Tuning a nanobody against a bacterial coenzyme A enzyme

The target was bacterial phosphopantothenoylcysteine decarboxylase/phosphopantothenate--cysteine ligase, possibly just one domain of it, with this sequence: MNILFQLSGSIACYKACTVVSRLVQAGHTVQCVATESALKFIGAATLEGLSGRALLTETFAPGRWMEHIELNRWADISVLCPATANRLNKMASGVADDLLGNLWLTHDFAKPLFVAPAMNTRMWTHPVTQESVQKLESLGVTILRPDAGNLACGDVGEGRLMEPDAILRAILA

The starting binder was a nanobody of 115 residues: QLQLVESGGGLVQAGGSMRLSCAASRNIRNYRMGWHRQAPGKQRELVAKIFFGLIEYADSVKGRFTISRDNTKNTVYLQMNSLKVEDTAVYYCAAHLPALPEDYWGQGTQVTVSS

Folding the sequences together gives this model.
């Protein structure tokens, strides 16, 4: 399968690299797309080495929508991993100020999009974040919910990215 | 709780056609939907599954059966053509939401193919 793998900026990027590596090892073609902020957490060379393909990071100029359409047409499955609170809220609001935003606004809804959030626990449980998640789900996006642990005391781990093996099972099942 | 109700089963002669329907109690857009069957004395087996535009068939039904879905009606269909006696089974509709462990099953509908 052709997999459009999109990364936004989070310390969870290293776990997303595990998912990329495992998808390639399973015989899938993986095209990585990363935000500038993602590249502060994981190097472009790492993603290119794991995918075996050039990394796409260009900010789109106005009128370059054909590249977005071609990527979305090429993809059998789209993945956004990790997805920050900022990214989720931009998607739910229709803000398209970078490559990932334009890929979202030109998404082919006949194809699956998996979104794996990763963020601080307070950001994850924030009502605005949860509204954005619900809106994306209502549009047909599959949200791979983060590990929230037992949050009763507020002393639990962060909105941790779903474990790579679980992400792989959800994408490939 | 997602509920699944199959319909359209019955008796049909070999070489005939039949269409099964599975009505879901809620929106199924994000579910992996499928048809399984269980012949007498045999284990339940996958027949077909659908998730968005991704479709898979068991080898025994390729080219004869077609799975489809209508998300506006929350319904999944199985069009069965060129039916054989070995297609005789109880057919079950199944649903799975990715990343969750739960599977949902219908009660099944009998398909009997006579020679």
């Amino acid at each position: 399968m052709n997999i459009l793998f999109q990364l936004s900026g989070s310390i969870a990027c290293y776990k997303a690299c595990t998912v990329v590596s495992r998808l390639v090892q399973a015989g899938h073609t993986v095209q990585c797309v990363a935000t500038e902020s993602a590249l502060k957490f994981i190097g472009a060379a790492t993603l290119e080495g794991l995918s075996g393909r050039a990394l796409l990071t260009e900010t789109f100029a106005p009128g370059r929508w054909m590249e977005h359409i071609e990527l979305n047409r090429w993809a059998d499955i789209s993945v956004l991993c990790p997805a920050t609170a900022n990214r989720l809220n931009k998607m739910a609001s229709g803000v398209a100020d970078d490559l990932l935003g334009n890929l979202w606004l030109t998404h082919d809804f006949a194809k699956p999009l998996f979104v794996a959030p990763a963020m601080n626990t307070r950001m994850w449980t924030h009502p605005v974040t949860q509204e954005s998640v619900q809106k994306l789900e209502s549009l047909g996006v599959t949200i791979l919910r983060p590990d929230a642990g037992n949050l009763a005391c507020g002393d639990v781990g962060e909105g941790r990215l779903m474990e790579p093996d679980a992400i792989l099972r959800a994408i490939l099942a | 709780q997602l509920q699944l109700v199959e319909s359209g089963g019955g008796l049909v002669q070999a070489g005939g056609s039949m269409r099964l329907s599975c009505a879901a109690s809620r929106n199924i857009r994000n579910y992996r939907m499928g048809w399984h069957r269980q012949a007498p004395g045999k284990q339940r087996e996958l027949v077909a599954k659908i998730f968005f535009g991704l479709i898979e068939y068991a080898d025994s039904v390729k080219g004869r059966f077609t799975i489809s879905r209508d998300n506006t009606k929350n319904t999944v269909y199985l069009q069965m053509n060129s039916l054989k006696v070995e297609d005789t089974a109880v057919y079950y509709c199944a649903a799975h939401l990715p990343a969750l462990p739960e599977d949902y099953w219908g009660q099944g509908t009998q398909v009997t193919v006579s020679s």

The site combined exposed backbone with hydrophobic side chains. The binder's first recognition loop, CDR1, met the target's backbone around Glu137 to Gly140 and Ala170 to Ala173. CDR2 lay against the target's Ala110, Lys111, Pro112 and Phe114, while CDR3 reached Phe114, Thr142, Met162 and Ala170. Residues are numbered sequentially along each chain, not by an antibody scheme.

Nothing here was measured in an experiment; all structures and binding effects are computational predictions. A script chose each substitution and applied it to the best design so far, called the template.

The first candidate put tyrosine in place of the binder's Asn30, and it was predicted to impair binding severely. In CDR1, Asn30 had hydrogen-bonded to the backbone of the target's Glu137 and rested against Gly140. With tyrosine, no reliable binding pose emerged, perhaps because a bulky ring cannot reproduce the close approach of a short amide.

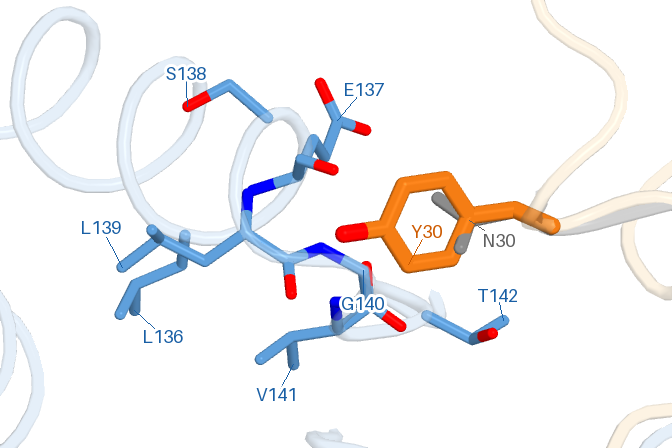
Tyrosine in place of Asn30 near the target's Glu137 and Gly140, with the old side chain gray, the new one orange and target residues blue. Throughout, dashed lines are the polar contacts of just the one model drawn; the text counts only contacts that most of the models share.

The candidate with methionine in place of Phe51 showed far poorer predicted binding. This CDR2 ring had sat against the target's Pro112 and Phe114, and without it the binder could not be placed with confidence. Methionine is also hydrophobic, so the ring's flat, rigid shape probably mattered.

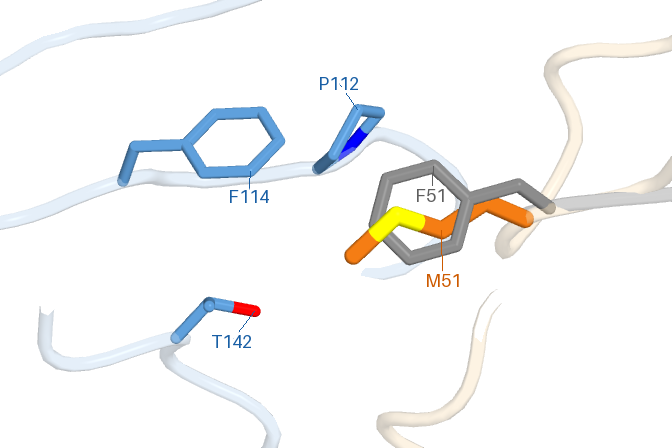
Methionine in place of Phe51, beside the target's Pro112, Phe114 and Thr142.

For tyrosine in place of Phe51, the computed verdict was a weaker binder. The ring still met the target's Pro112 and Phe114, but elsewhere binder Asn30 lost its hydrogen bond to Glu137, Arg29 its packing against Leu139, and Pro98 its contact with Thr142. Making room for the hydroxyl may have shifted the binder.

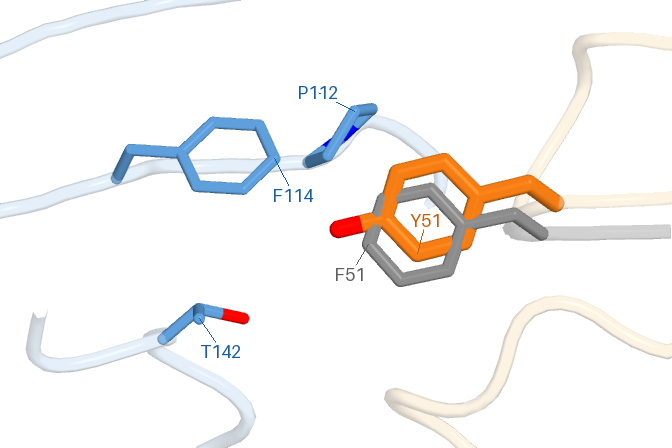
Tyrosine in place of Phe51, beside the target's Pro112, Phe114 and Thr142.

A binder with asparagine in place of Arg32 was a weaker predicted hit than the template. This CDR1 arginine had hydrogen-bonded to the backbone of the target's Ala170, Ile171 and Ala173, at the end of a helix, where free carbonyls generally welcome a positive donor. Asparagine, neutral and probably too short, left the pose uncertain.

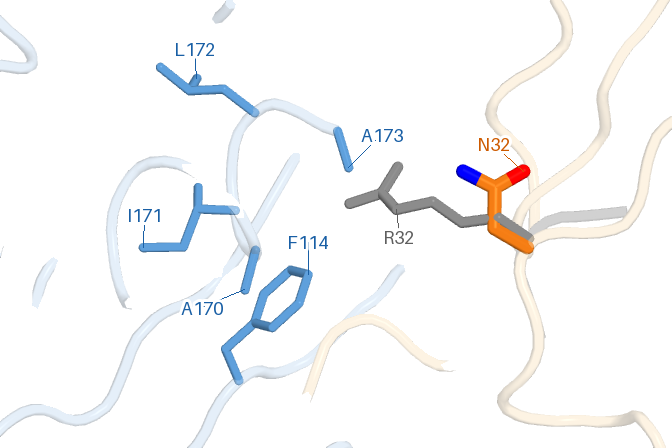
Asparagine in place of Arg32, near the target's Ala170 to Ala173.

Tryptophan in place of Arg32 was modeled next, and it appeared to impair binding. No dependable complex emerged. Tryptophan has bulk and a ring NH, but these apparently could not replace arginine's charged fan of hydrogen-bond donors.

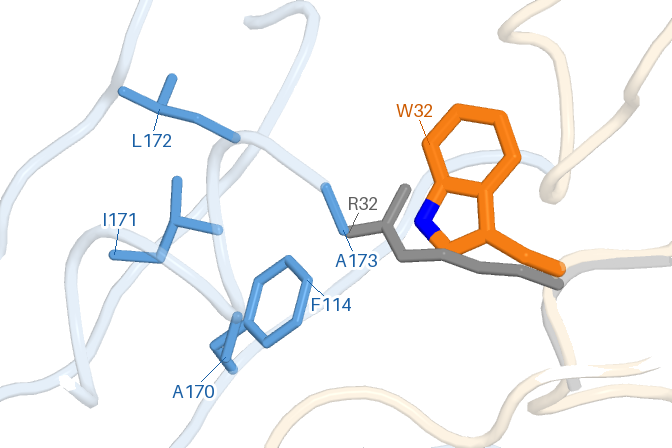
Tryptophan in place of Arg32, near the target's Ala170 to Ala173.

The candidate with methionine in place of Arg32 showed much poorer computed binding, and its placement was unresolved. Methionine is long and flexible like arginine but its side chain donates no hydrogen bonds, which suggests that reach alone was not enough.

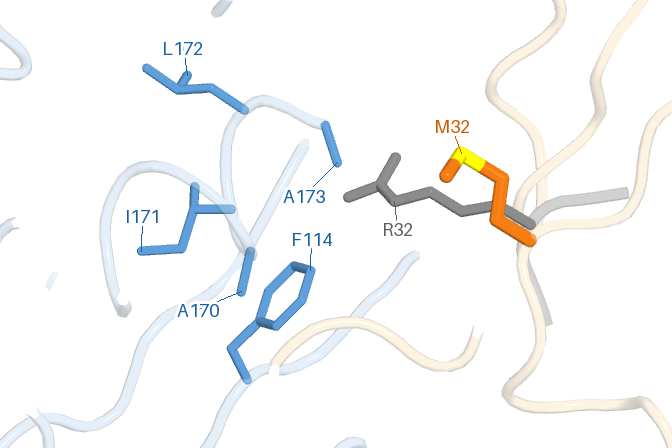
Methionine in place of Arg32, near the target's Ala170 to Ala173.

For asparagine in place of Pro98, the prediction was a badly impaired binder. This CDR3 proline had nestled against the target's Phe114, Thr142 and Ala170. Asparagine gave no trustworthy pose, plausibly because it loosened the loop and brought a polar group to a largely nonpolar patch.

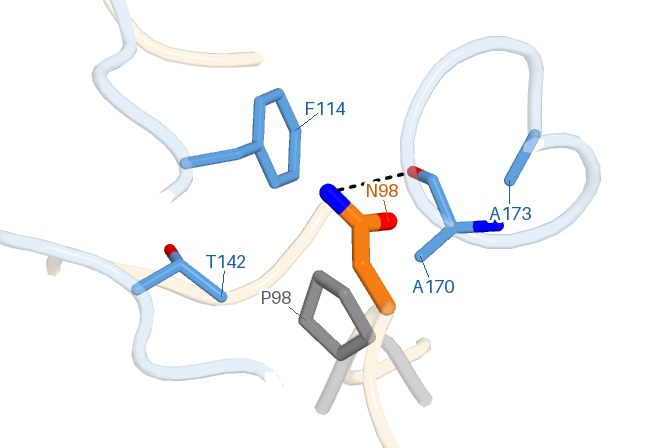
Asparagine in place of Pro98, with the target's Phe114, Thr142 and Ala170.

A binder with glycine in place of Ala99 was a stronger predicted hit than the template. In CDR3, alanine had leaned on the target's Met162, whereas glycine only grazed Leu144, Met162 and Ala170. The contacts do not explain the gain, though glycine's backbone freedom may have let the loop settle more comfortably. This candidate became the template.

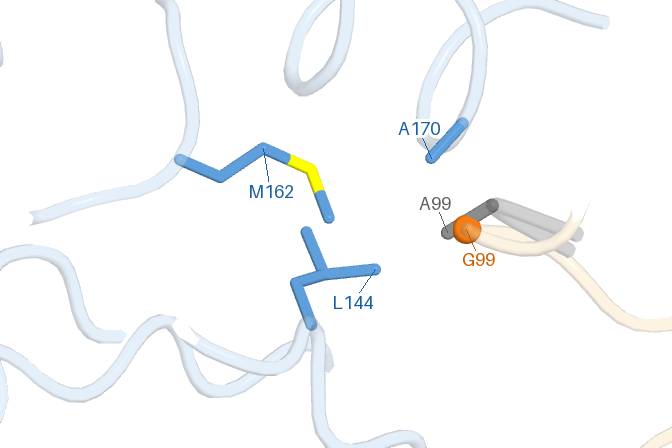
Glycine in place of Ala99, with the target's Leu144, Met162 and Ala170.

Serine in place of Arg32, modeled on the new template, appeared to weaken binding greatly. The binder found no convincing position. A small hydroxyl side chain presumably could not span the gap to the target backbone that arginine had held.

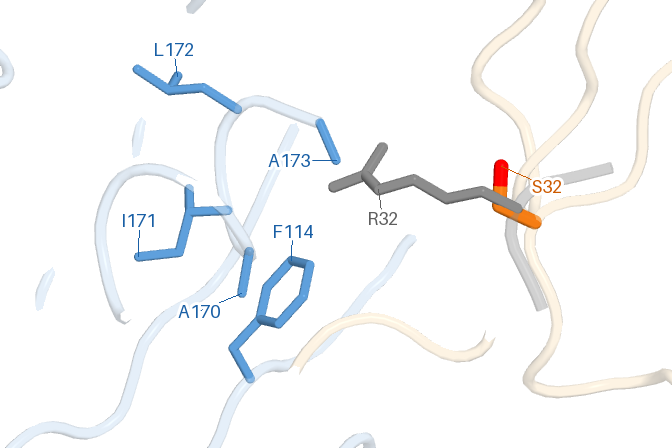
Serine in place of Arg32, near the target's Ala170 to Ala173.

The candidate with phenylalanine in place of Arg29 showed far poorer predicted binding. In the template, this CDR1 arginine hydrogen-bonded to the backbone of the target's Leu139 and lay against Gly140. A phenyl ring cannot make that bond, which may be why the pose became unreliable.

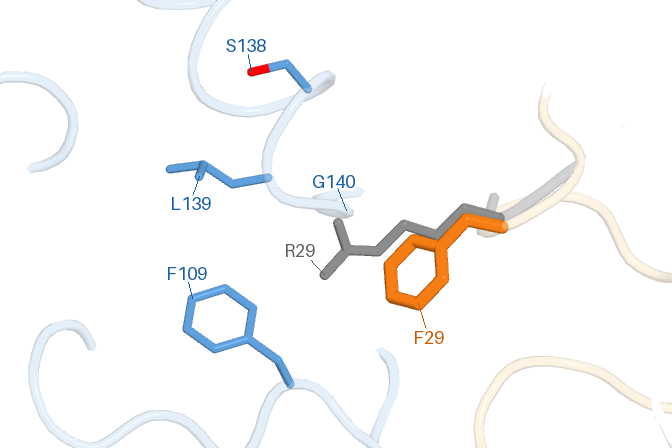
Phenylalanine in place of Arg29, laid onto the template's pose near the target's Ser138, Leu139 and Gly140.

For asparagine in place of Gly53, the computed verdict was an improved binder. This CDR2 position kept its backbone-to-backbone hydrogen bond with the target's Ala110 and now also packed against Ala110 and Lys111. Nearby, binder Phe52 gained contact with the target's Gly140, while binder Leu54 lost touch with Met1. The added packing seems to have outweighed that loss, and Asn53 joined Gly99 in the template.

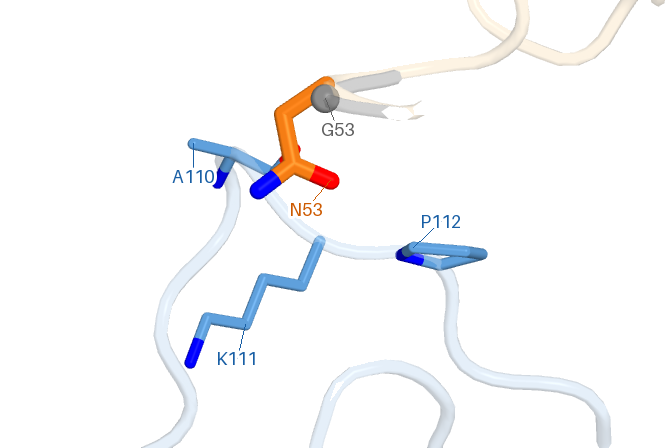
Asparagine in place of Gly53, beside the target's Ala110, Lys111 and Pro112.

A binder with aspartate in place of Gly99 was a weaker predicted hit than the template. Aspartate pressed against the target's Leu144 and formed a salt bridge with Arg145, so the contacts alone would have suggested a gain. Lost backbone freedom, or the cost of stripping water from a charge, may have outweighed them.

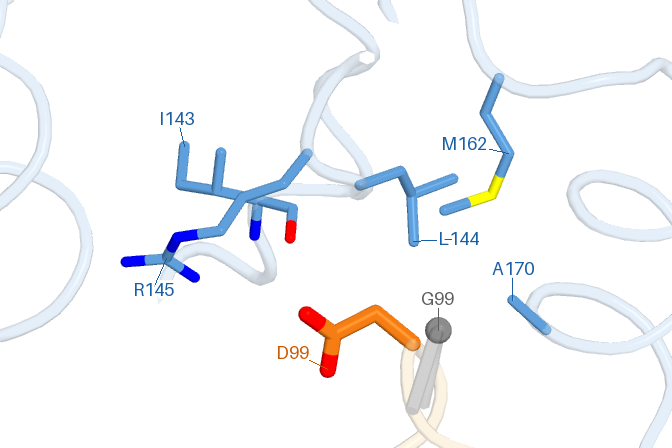
Aspartate in place of Gly99, with the target's Leu144, Arg145 and Met162.

When tyrosine was modeled in place of Pro98, it appeared to impair binding sharply. It kept contact with the target's Ala170 but met Leu144 and Met162 instead of Phe114 and Thr142. Together with the asparagine result, this suggests that the spot suited proline's compact ring and fixed backbone.

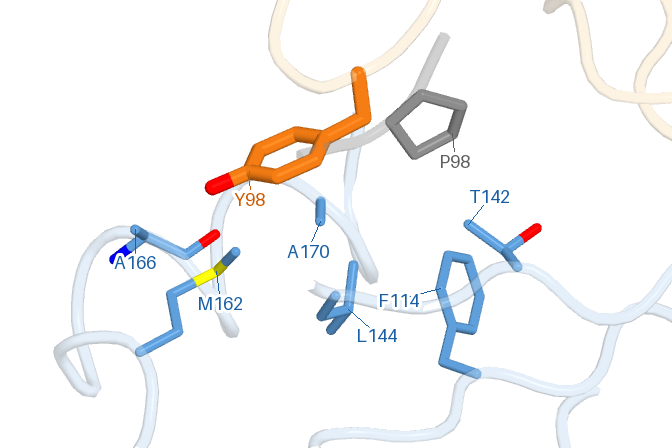
Tyrosine in place of Pro98, with the target's Phe114, Thr142, Leu144, Met162 and Ala170.

The candidate with leucine in place of Lys49 showed poorer predicted binding. This CDR2 lysine had only brushed the target's Ala173, and leucine made no consistent contact. Binder Arg32 also lost its hydrogen bond to the target's Ile171, so the lysine may have helped indirectly by keeping that region aligned.

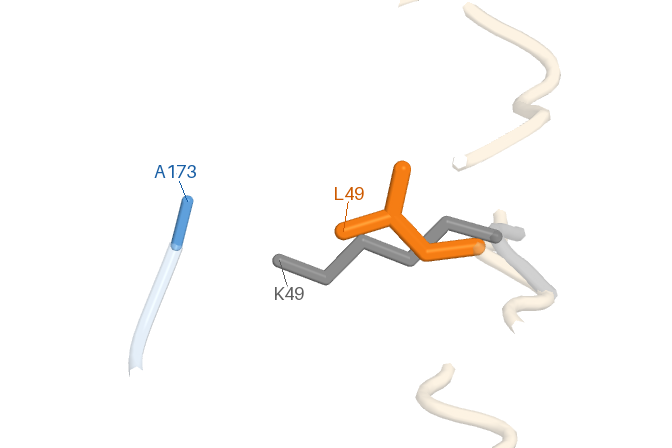
Leucine in place of Lys49, near the target's Ala173.

For phenylalanine in place of Arg32, the prediction was a much weaker binder. The ring rested on the target's Ala173, as arginine had, but the hydrogen bonds to the backbone were gone. Those bonds, probably helped by the charge, appear to have been arginine's main contribution.

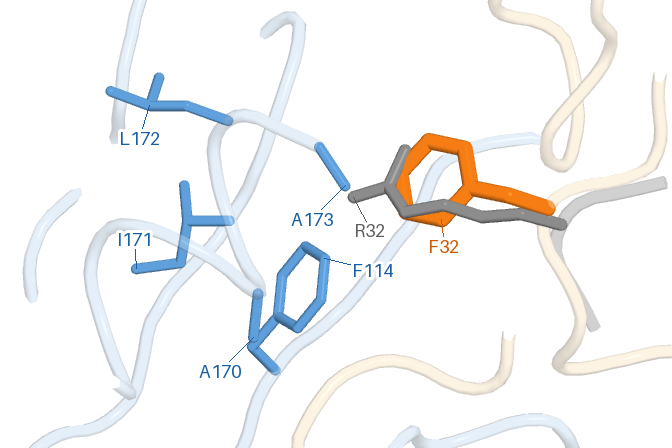
Phenylalanine in place of Arg32, near the target's Ala170 to Ala173.

A binder with valine in place of Phe52 was a far weaker predicted hit than the template. This CDR2 ring had spread across the target's Ala110, Lys111, Pro112 and Gly140. Valine yielded no credible pose and was probably too small to bridge those two loops.

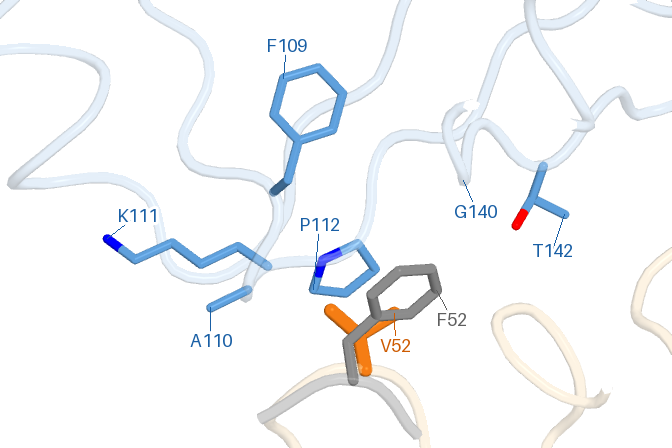
Valine in place of Phe52, laid onto the template's pose near the target's Ala110, Lys111, Pro112 and Gly140.

Proline in place of Gly99 appeared to impair binding in the model. It made firmer contact with the target's Leu144 and Met162, but the neighboring binder residue, Pro98, came away from Phe114. Consecutive prolines may have made the loop too stiff to seat well.

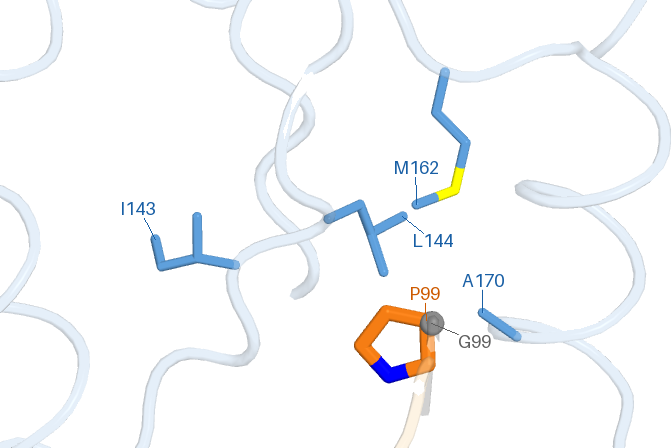
Proline in place of Gly99, with the target's Leu144, Met162 and Ala170.

The best design overall carried glycine in place of Ala99 and asparagine in place of Gly53. It was predicted to bind far better than the start, and its interface was modeled with confidence.

Its sequence was: QLQLVESGGGLVQAGGSMRLSCAASRNIRNYRMGWHRQAPGKQRELVAKIFFNLIEYADSVKGRFTISRDNTKNTVYLQMNSLKVEDTAVYYCAAHLPGLPEDYWGQGTQVTVSS

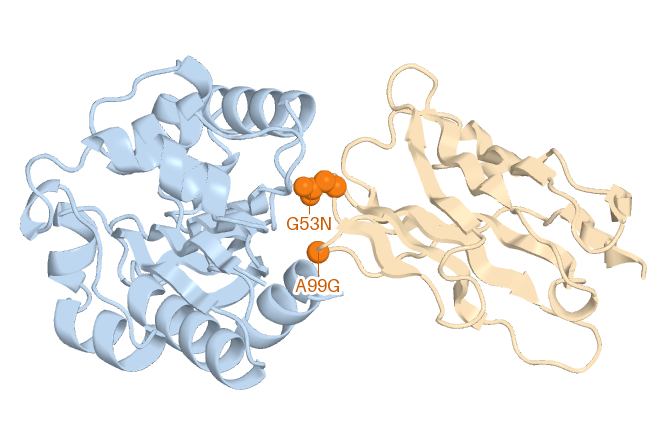
The whole final complex, with the target pale blue, the binder pale orange and the substituted positions, Asn53 and Gly99, as orange spheres.

For this target, the predictions favored hydrogen-bond donors in CDR1 facing exposed backbone. In the final model, binder Arg29 bonded to the target's Ser138 and Leu139, Asn30 to Glu137 and Val141, and Arg32 to Ala170, Ile171 and Ala173. Aromatic replacements fared poorly at each of these positions, and nothing tried at binder position 32 matched arginine.

Around the target's Pro112 and Phe114, the predictions favored nonpolar rings: phenylalanine at binder positions 51 and 52, and proline at 98. Binder Asn53 added packing against the target's Ala110 and Lys111, while Leu54, never varied, lay against Ile77 and Pro112. Lysine was preferred to leucine at binder position 49, and glycine to alanine, aspartate or proline at 99, although both made little contact. The models argued against trading backbone hydrogen bonds for hydrophobic bulk, shrinking or reshaping the central rings, and adding contacts at position 99 at the likely expense of the loop's fit.